The target is a DUF1413 domain-containing protein from a Hyphomicrobiales bacterium.

Target sequence: MDQNETEKLRKAIAQRPEGQFHLSDLYGEEWDQICIGDKVKLGNAFQKAVASNEFENVEDTGEKHDGGRVYVKGGQD

Starting binder, a nanobody (both chains are numbered sequentially as shown): QVQLVESGGGPVEAGGSLRLSCAASGRTSSIRRMAWFRQAPGKEREFLSVLYVDVNYISIADSVKGRFTMSRDPAKITVYLQMNGLKPEDTAVYYCAATSRRGGRIGYSDDPYTDWGQGTQVTVSS

The predicted pose of the binder on its target:
Amino acid sequence: MDQNETEKLRKAIAQRPEGQFHLSDLYGEEWDQICIGDKVKLGNAFQKAVASNEFENVEDTGEKHDGGRVYVKGGQD
Amino acid sequence: QVQLVESGGGPVEAGGSLRLSCAASGRTSSIRRMAWFRQAPGKEREFLSVLYVDVNYISIADSVKGRFTMSRDPAKITVYLQMNGLKPEDTAVYYCAATSRRGGRIGYSDDPYTDWGQGTQVTVSS
């Protein structure tokens, strides 16, 4: 994931309330324009970036439900 | 190596309340997640709640949401499970679990938890 995409996602995360989210939530309506193969690539890249601490106050739950991997944004932001 | 000790279980009448505690000792600074599970006789171990330490976030299983609440002591590595409106089907051994792992497939599955308490029995009579 390049730095421009990373900053876009950081801004989207900053605007979210505390709680659970899917990567698709960060893209909004744009998500529906992405083909399934690119969705898989974005999902894998985001998972790696979260594991590398590129996103403050975000944790990978390791769970899948509601159609995707579940992440959590912590409170106090 | 982390040692976990559950307490607060026991007999209780239906509709009653109990508060379970889990005290951690040993290498507690390495703990990244702490969770509550339970196992009723003849059933598989069931996830109840998890604390994600680094982001200070708690998740509760839908099956007990509204009746059970997890919390933590900010001064100690101690977590609590407040259980209200108890029913006979809540009868089980309740376990505290911890892991030092982050990310990956550490959801509400019990596989990634490496440290477990001995459990505390909760018995709800009708």
């Amino acid at each position: 994931m390049d730095q421009n995409e990373t900053e876009k996602l950081r801004k989207a995360i900053a605007q979210r309330p505390e709680g659970q989210f899917h990567l698709s939530d960060l893209y909004g309506e744009e998500w529906d324009q992405i083909c399934i193969g690119d969705k898989v690539k974005l999902g894998n890249a985001f998972q790696k970036a979260v594991a590398s601490n590129e996103f403050e106050n975000v944790e990978d739950t390791g769970e899948k439900h509601d159609g995707g991997r579940v992440y959590v944004k912590g409170g106090q932001d | 190596q982390v040692q976990l000790v559950e307490s607060g279980g026991g007999p209780v009448e239906a509709g009653g309340s109990l508060r379970l505690s889990c005290a951690a000792s040993g290498r507690t600074s390495s703990i990244r997640r702490m969770a509550w599970f339970r196992q009723a006789p003849g059933k598989e171990r069931e996830f109840l709640s998890v604390l994600y330490v680094d982001v200070n976030y708690i998740s509760i299983a839908d099956s007990v949401k509204g009746r059970f609440t997890m919390s933590r002591d900010p001064a100690k590595i101690t977590v609590y499970l407040q259980m209200n409106g108890l029913k006979p089907e809540d009868t089980a051994v309740y376990y505290c679990a911890a892991t030092s792992r982050r990310g990956g497939r550490i959801g509400y599955s019990d596989d990634p938890y490496t440290d477990w308490g001995q459990g505390t029995q909760v018995t709800v009579s009708s």

The structures and effects described here are computed, not measured: they are likely, but no experiment has verified them.

### Variant 1: Y52W, V55L and Y57M

All three changes fall in CDR2 of the binder. Trp52 enlarges an aromatic side chain, Leu55 slightly lengthens an aliphatic one, and Met57 replaces an aromatic ring with a flexible chain. The model does not settle the starting template in one position on the target, so the old residues have no contacts that can be named.

Predicted binding is weaker, and the template stays as it was. The variant has no reliable position either, so the contacts offer no explanation.

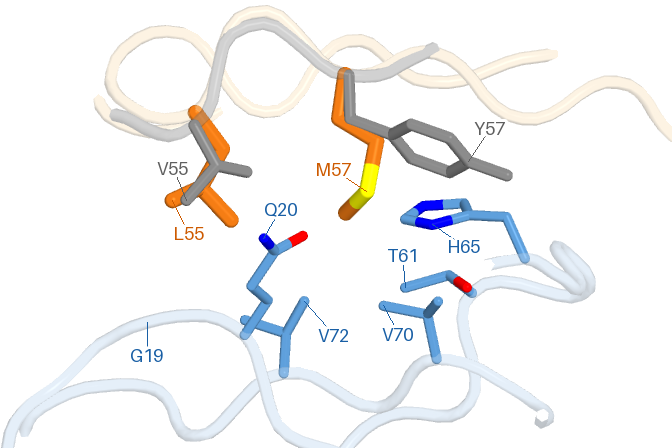
V55L and Y57M near target residues Gln20, Thr61 and Val72, with the old binder laid onto the new pose; old side chains are gray, new ones orange and the target's residues blue. In every panel, a dashed line is a polar contact in that particular model; some don't hold up in repeat predictions, and the text doesn't count them.

### Variant 2: R33L and G104R

R33L, in CDR1, swaps a positive charge for a greasy side chain. G104R, in CDR3, puts a long, charged side chain where there was none. The template's position is still unsettled, so neither old residue has an assigned partner.

The pair is predicted to impair binding, and the template is kept. Again no dependable pose emerges, and the cause stays open.

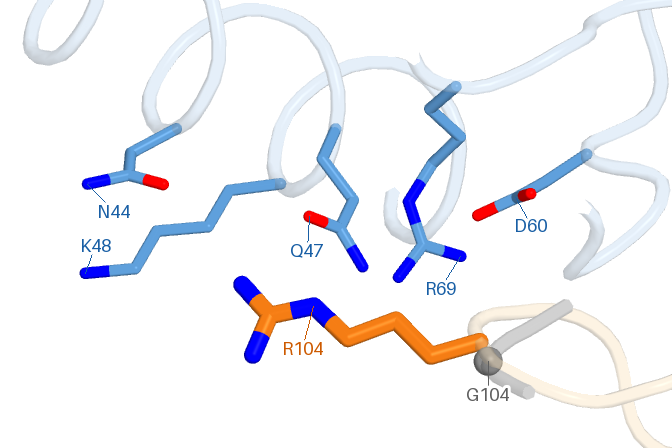
G104R, with target residues Gln47, Asp60 and Arg69 among those drawn.

### Variant 3: R33E and Y52K

R33E reverses the charge at the CDR1 position, while Y52K trades an aromatic ring in CDR2 for a flexible, positively charged chain. As before, the template offers no trustworthy contacts for either residue.

The combination is expected to reduce affinity, so it is not carried forward. Without a settled pose, the loss cannot be assigned to either change.

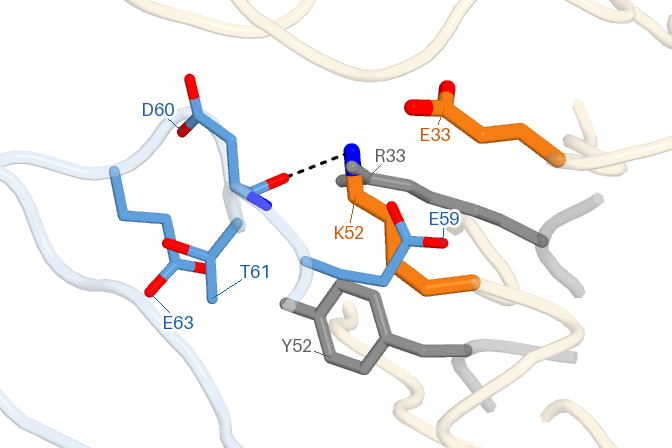
R33E and Y52K, with target residues Glu59, Asp60, Thr61 and Glu63.

### Variant 4: R102S and R105N

Both changes are in CDR3, and each replaces a long, positively charged arginine with a shorter, neutral, polar residue. The old arginines have no defined contacts in the template.

Predicted binding is stronger, and this variant becomes the template. The model now places the binder with confidence: Ser102 lies lightly against the target's Glu59, and Asn105 comes near Gly62 and Arg69. Removing a positive charge close to Arg69 may relieve repulsion, though the two changes were not separated.

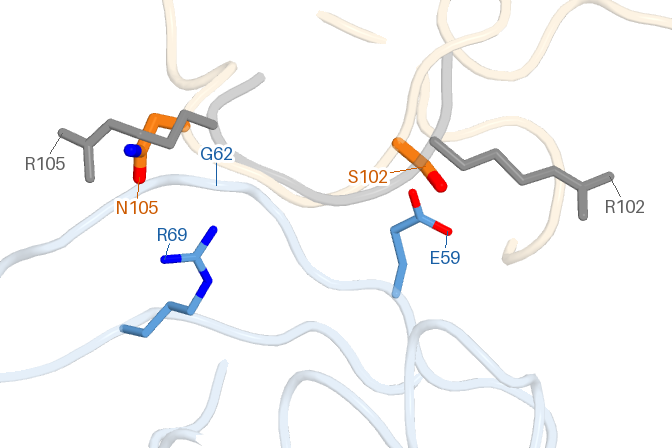
R102S and R105N, with target residues Glu59, Gly62 and Arg69.

### Variant 5: R33K and V55P

In the new template, the binder's Arg33 forms a salt bridge with Glu59, hydrogen-bonds to the backbone of Asp60 and Thr61, and rests against Thr61. Val55 lies against Asn57, Val58 and Glu59. R33K keeps the positive charge in a different shape; V55P substitutes a more rigid residue.

Predicted affinity falls sharply, and the template is unchanged. The confident pose disappears. Since charge is conserved at position 33, charge alone does not explain the result, and the two changes cannot be told apart.

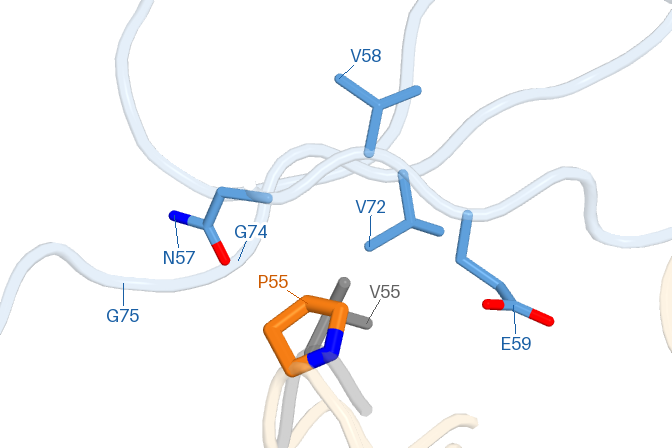
V55P near target residues Asn57, Val58 and Glu59, with the variant laid onto the earlier design's pose.

### Variant 6: D54K, V55P and G104S

Asp54, in CDR2, sits close to the target's Glu59, negative beside negative. Val55 still covers Asn57, Val58 and Glu59, and the backbone of Gly104 hydrogen-bonds to Arg69. The changes reverse the charge at 54, put proline at 55 and add a small polar side chain at 104.

Together they are predicted to be beneficial, and all three enter the template. Lys54 hydrogen-bonds to Asn53 and to the backbone of Phe55, Pro55 keeps valine's contacts, and Ser104 only grazes Gly62. Elsewhere, Arg32 takes over the salt bridge with Glu59 that Arg33 gives up. Relief of the repulsion at position 54 is a plausible contributor.

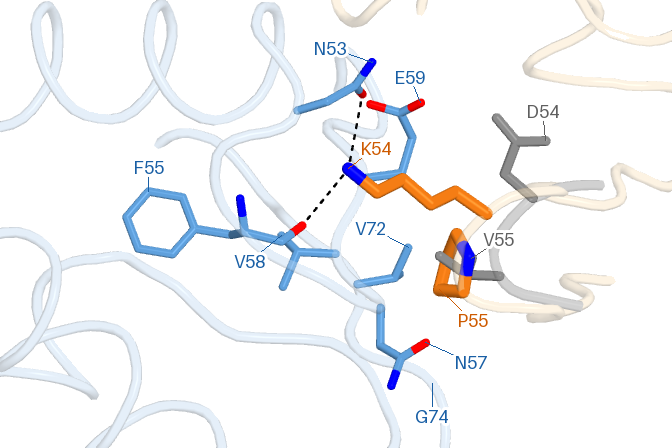
D54K and V55P, with target residues Asn53, Phe55, Val58 and Glu59 among those drawn.

### Variant 7: S30G, S102R and N105R

Ser30, in CDR1, has no steady contact with the target. In CDR3, Ser102 rests against Ala51 and hydrogen-bonds to Glu59, while Asn105 hydrogen-bonds to Arg69. The changes remove the side chain at 30 and bring arginine back at 102 and 105.

This variant is predicted to be deleterious, and the template stands. The binder shifts to a different pose, in which Arg102 forms a salt bridge with Glu56 and Arg105 makes only slight contact with Ala51 and Asp60. The new salt bridge apparently does not compensate for the contacts lost, perhaps because arginine is too bulky for the earlier arrangement.

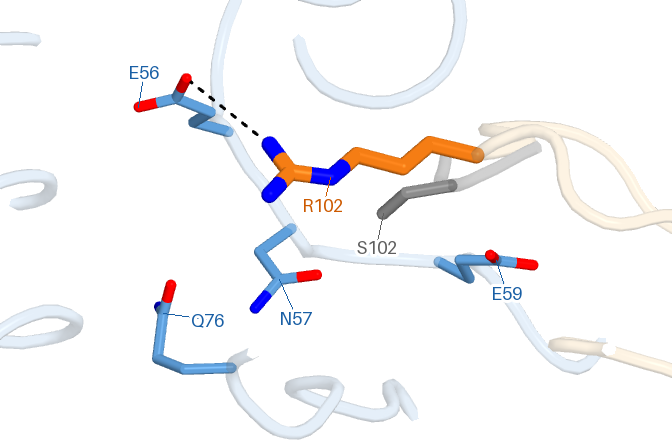
S102R near target residues Glu56, Asn57 and Glu59, with the old binder laid onto the new pose.

### Variant 8: Y52S and G107D

Tyr52 spreads over the target's Glu59, Thr61 and Val72. Gly107, in CDR3, lightly meets Thr61, Gly62 and Glu63. Y52S removes the aromatic ring, and G107D introduces a negative charge.

Predicted binding is far weaker, and neither change is kept. The confident pose is lost. Serine cannot replace tyrosine's broad contact surface, and Asp107 would bring like charge near Glu63; either could be responsible.

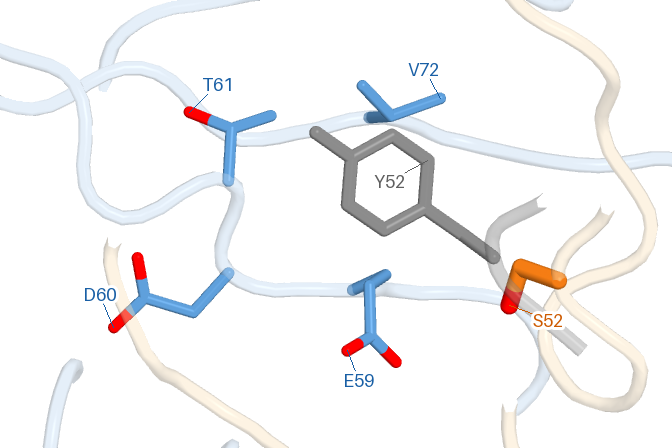
Y52S, with target residues Glu59, Asp60, Thr61 and Val72.

### Variant 9: K54D and P55V

Lys54 holds Asn53 and the backbone of Phe55 through hydrogen bonds, and Pro55 covers Asn57, Val58 and Glu59. These changes restore the starting residues at both positions.

The pair is expected to reduce affinity greatly, so the template keeps Lys54 and Pro55. No reliable pose remains. Asp54 probably brings back the repulsion with Glu59, but an earlier template tolerated this same pair beside Gly104, so charge may not be the whole story.

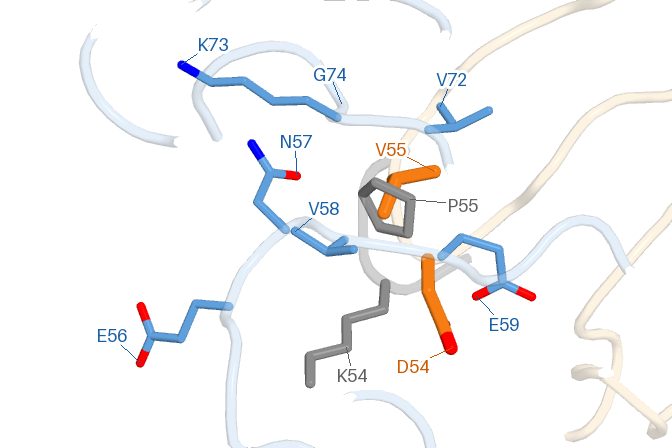
K54D and P55V, with target residues Phe... correction: Glu56, Asn57, Val58 and Glu59 among those drawn.

### Variant 10: R33S and G103H

Arg33 hydrogen-bonds to the backbone of Thr61, and Gly103, in CDR3, sits lightly beside Asp60, Gly62 and Arg69. R33S shortens the side chain and removes its charge; G103H adds an aromatic ring.

The two changes are predicted to be neutral overall, and the template is retained. Ser33 finds no steady partner, His103 meets the same three residues just as lightly, and Ser102 loses its hydrogen bond to Glu59. The contacts do not show what offsets these losses.

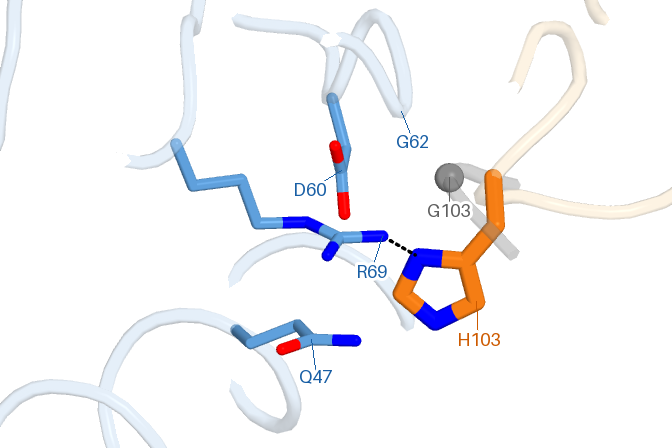
G103H, with target residues Gln47, Asp60, Gly62 and Arg69.

### Variant 11: P55D and Y57L

Pro55 lies over Asn57, Val58 and Glu59, while Tyr57 rests against Gly19 and Val72. P55D introduces a negative charge, and Y57L replaces an aromatic ring with a smaller aliphatic group.

Predicted affinity drops steeply, and the template does not change. The binder loses its confident pose. An acid at 55 would sit close to Glu59, where repulsion is likely, but the loss of Tyr57 may also matter.

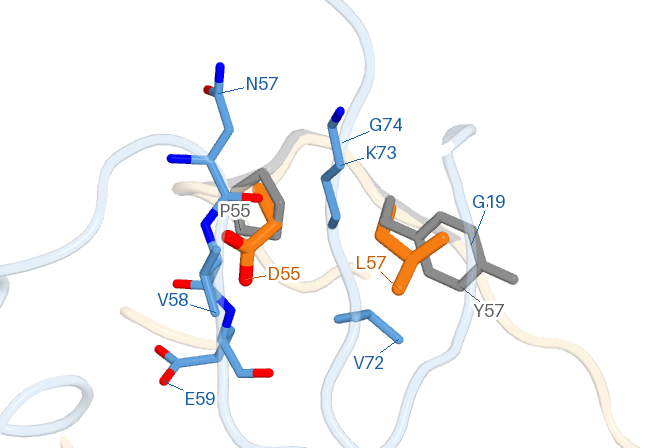
P55D and Y57L near target residues Gly19, Val58, Glu59 and Val72, with the variant laid onto the earlier design's pose.

### Variant 12: G107R and Y113D

Gly107 makes slight contact with Thr61, Gly62 and Glu63. Tyr113, also in CDR3, has no steady contact with the target. G107R adds a long, positive side chain, and Y113D replaces an aromatic residue with an acidic one.

The pair is predicted to improve binding, and both changes join the template. Arg107 forms a salt bridge with Glu63, a natural match of opposite charges, while Asp113 still touches nothing steadily. Asn105 now rests against Gly62, although Ser102 loses its hydrogen bond to Glu59 and Tyr108 its contact with Glu63.

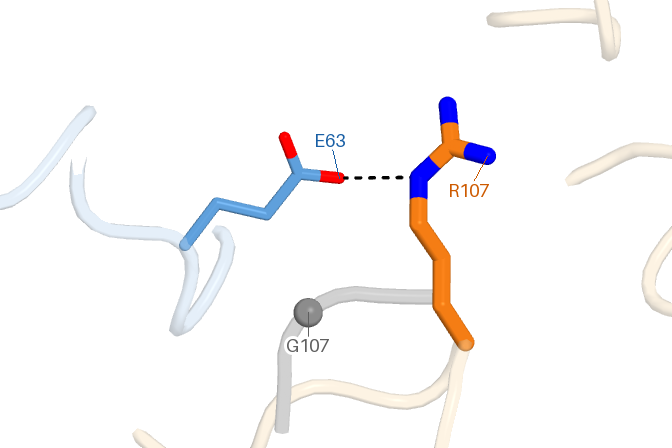
G107R near target residue Glu63, with the old binder laid onto the new pose.

### Variant 13: R33K and S104D

Arg33 now only skims Asp60 and Thr61, and Ser104 has similarly light contact with Thr61 and Gly62. R33K preserves the positive charge, while S104D adds a negative one.

Predicted binding is stronger, and the template takes up both changes. Lys33 lies against Glu59 and hydrogen-bonds to the backbone of Asp60; Asp104 stays as lightly placed as serine was. Ser102 regains its hydrogen bond to Glu59. Lysine's positive charge suits this acidic stretch, but the share due to Asp104 is unknown.

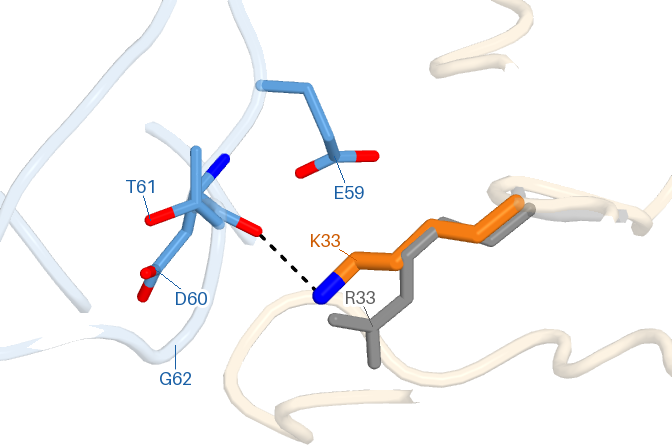
R33K, with target residues Glu59, Asp60, Thr61 and Gly62.

### Variant 14: K54M and S109G

Lys54 hydrogen-bonds to Asn53 and to the backbone of Phe55. Ser109, in CDR3, has no steady contact. K54M exchanges a charged chain for an uncharged one of similar length, and S109G removes a small side chain.

Predicted affinity is essentially unchanged, and the template remains in place. Met54 rests against Asn53 without the hydrogen bonds, and Gly109 is as uninvolved as serine was. Methionine's contact may roughly make up for the lost polar ones.

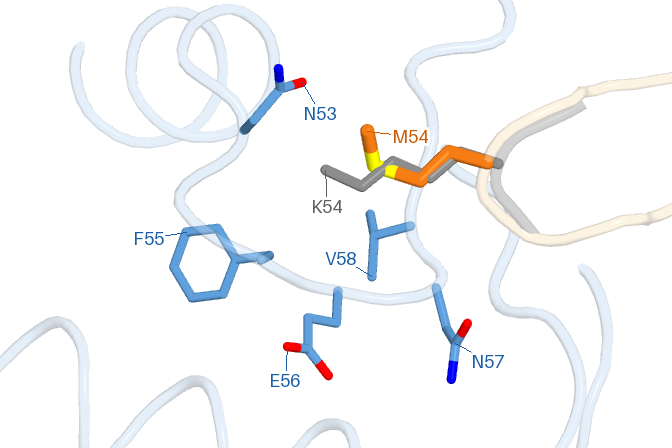
K54M, with target residues Asn53, Phe55 and Glu56 among those drawn.

### Variant 15: R32L, K33R and P55V

Arg32, in CDR1, forms a salt bridge with Glu59, hydrogen-bonds to Asn53 and to the backbone of Ala51, and lies against Ala51 and Glu59. Lys33 rests on Glu59 and bonds to the backbone of Asp60. Pro55 covers Asn57, Val58, Glu59 and Lys73. The changes remove the charge at 32, keep it at 33 and return valine to 55.

This variant is predicted to be strongly deleterious, and the template is unaltered. Leu32 has no steady contact. Arg33 reaches the backbone of Asp60 and Thr61, and Val55 retains most of proline's contacts. Losing Arg32's charge beside Glu59 is the likeliest cause, though not an isolated one.

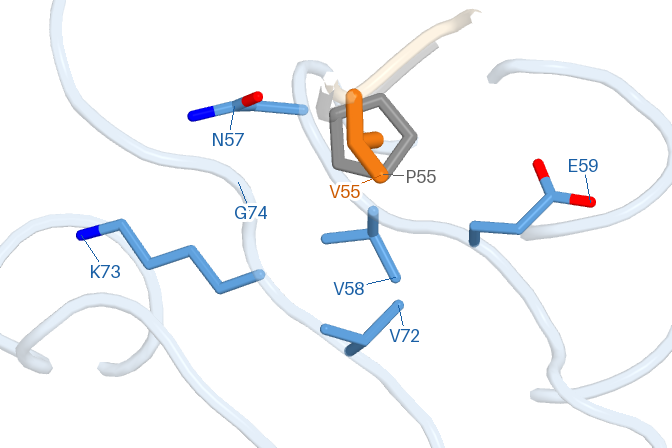
P55V, with target residues Asn57, Val58, Glu59 and Lys73 among those drawn.

### Variant 16: K33R and R107T

Lys33 lies against Glu59 and hydrogen-bonds to the backbone of Asp60, while Arg107 forms a salt bridge with Glu63. K33R keeps the charge at 33; R107T replaces a charged side chain with a short polar one.

The pair is predicted to impair binding, and the template is kept. Arg33 retains the bond to Asp60 but not the contact with Glu59, and Thr107 barely reaches Glu63. Loss of the opposite-charge pairing at 107 is a reasonable explanation, with a possible contribution from position 33.

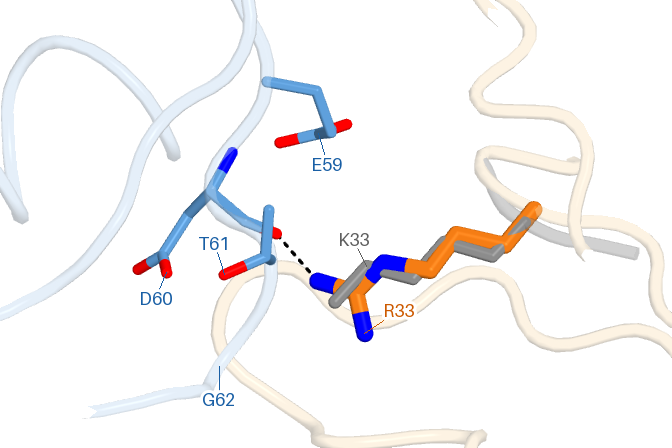
K33R, with target residues Glu59, Asp60, Thr61 and Gly62.

### The final design

The best design overall is the template formed by variant 13. Its predicted binding is far stronger than that of the starting binder, and its modelled pose is confident.

Final binder sequence: QVQLVESGGGPVEAGGSLRLSCAASGRTSSIRKMAWFRQAPGKEREFLSVLYVKPNYISIADSVKGRFTMSRDPAKITVYLQMNGLKPEDTAVYYCAATSRSGDNIRYSDDPDTDWGQGTQVTVSS

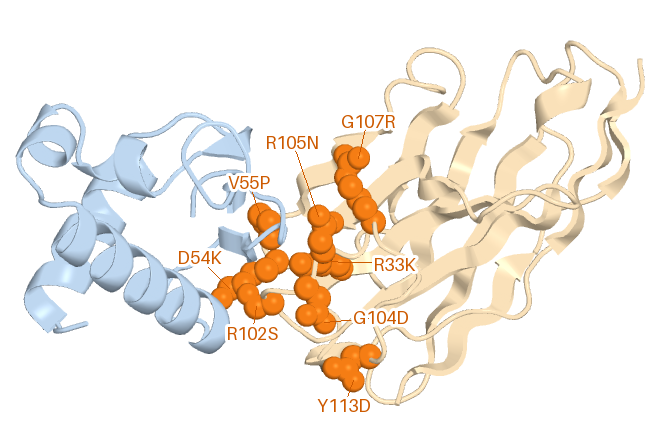
The whole final complex, with the target in pale blue, the binder in pale orange and the side chains that differ from the start as orange spheres.

### What this target wants from a binder

The predictions favor positive charge facing the target's acidic residues. Arg32 pairs with Glu59, and Arg107 with Glu63. Position 33 also appears to suit a basic residue, but less strictly: serine there was neutral alongside G103H, and lysine appeared in both a losing and a winning combination.

In CDR2, Tyr52 and Tyr57 supply aromatic surface against Val72 and its neighbors. Every replacement tried at either position accompanied weaker predicted binding, though always with other changes. Position 55 needs a compact, nonpolar residue over Val58; the final design uses proline, but its advantage over valine was never isolated. Position 54 favors a chain that reaches Asn53, and lysine and methionine look similar there.

In CDR3, small, neutral, polar residues are favored at 102 and 105, where Ser102 meets Ala51 and Glu59 and Asn105 lies by Gly62 and Glu63. Gly103 contributes a backbone hydrogen bond to Arg69.

The predictions advise against acids at 54, 55 and 107, near Glu59 or Glu63, and against arginines at 102 and 105. Asp104 shows that a negative charge is not excluded everywhere. Since most changes were tested together, these are preferences to test, not rules.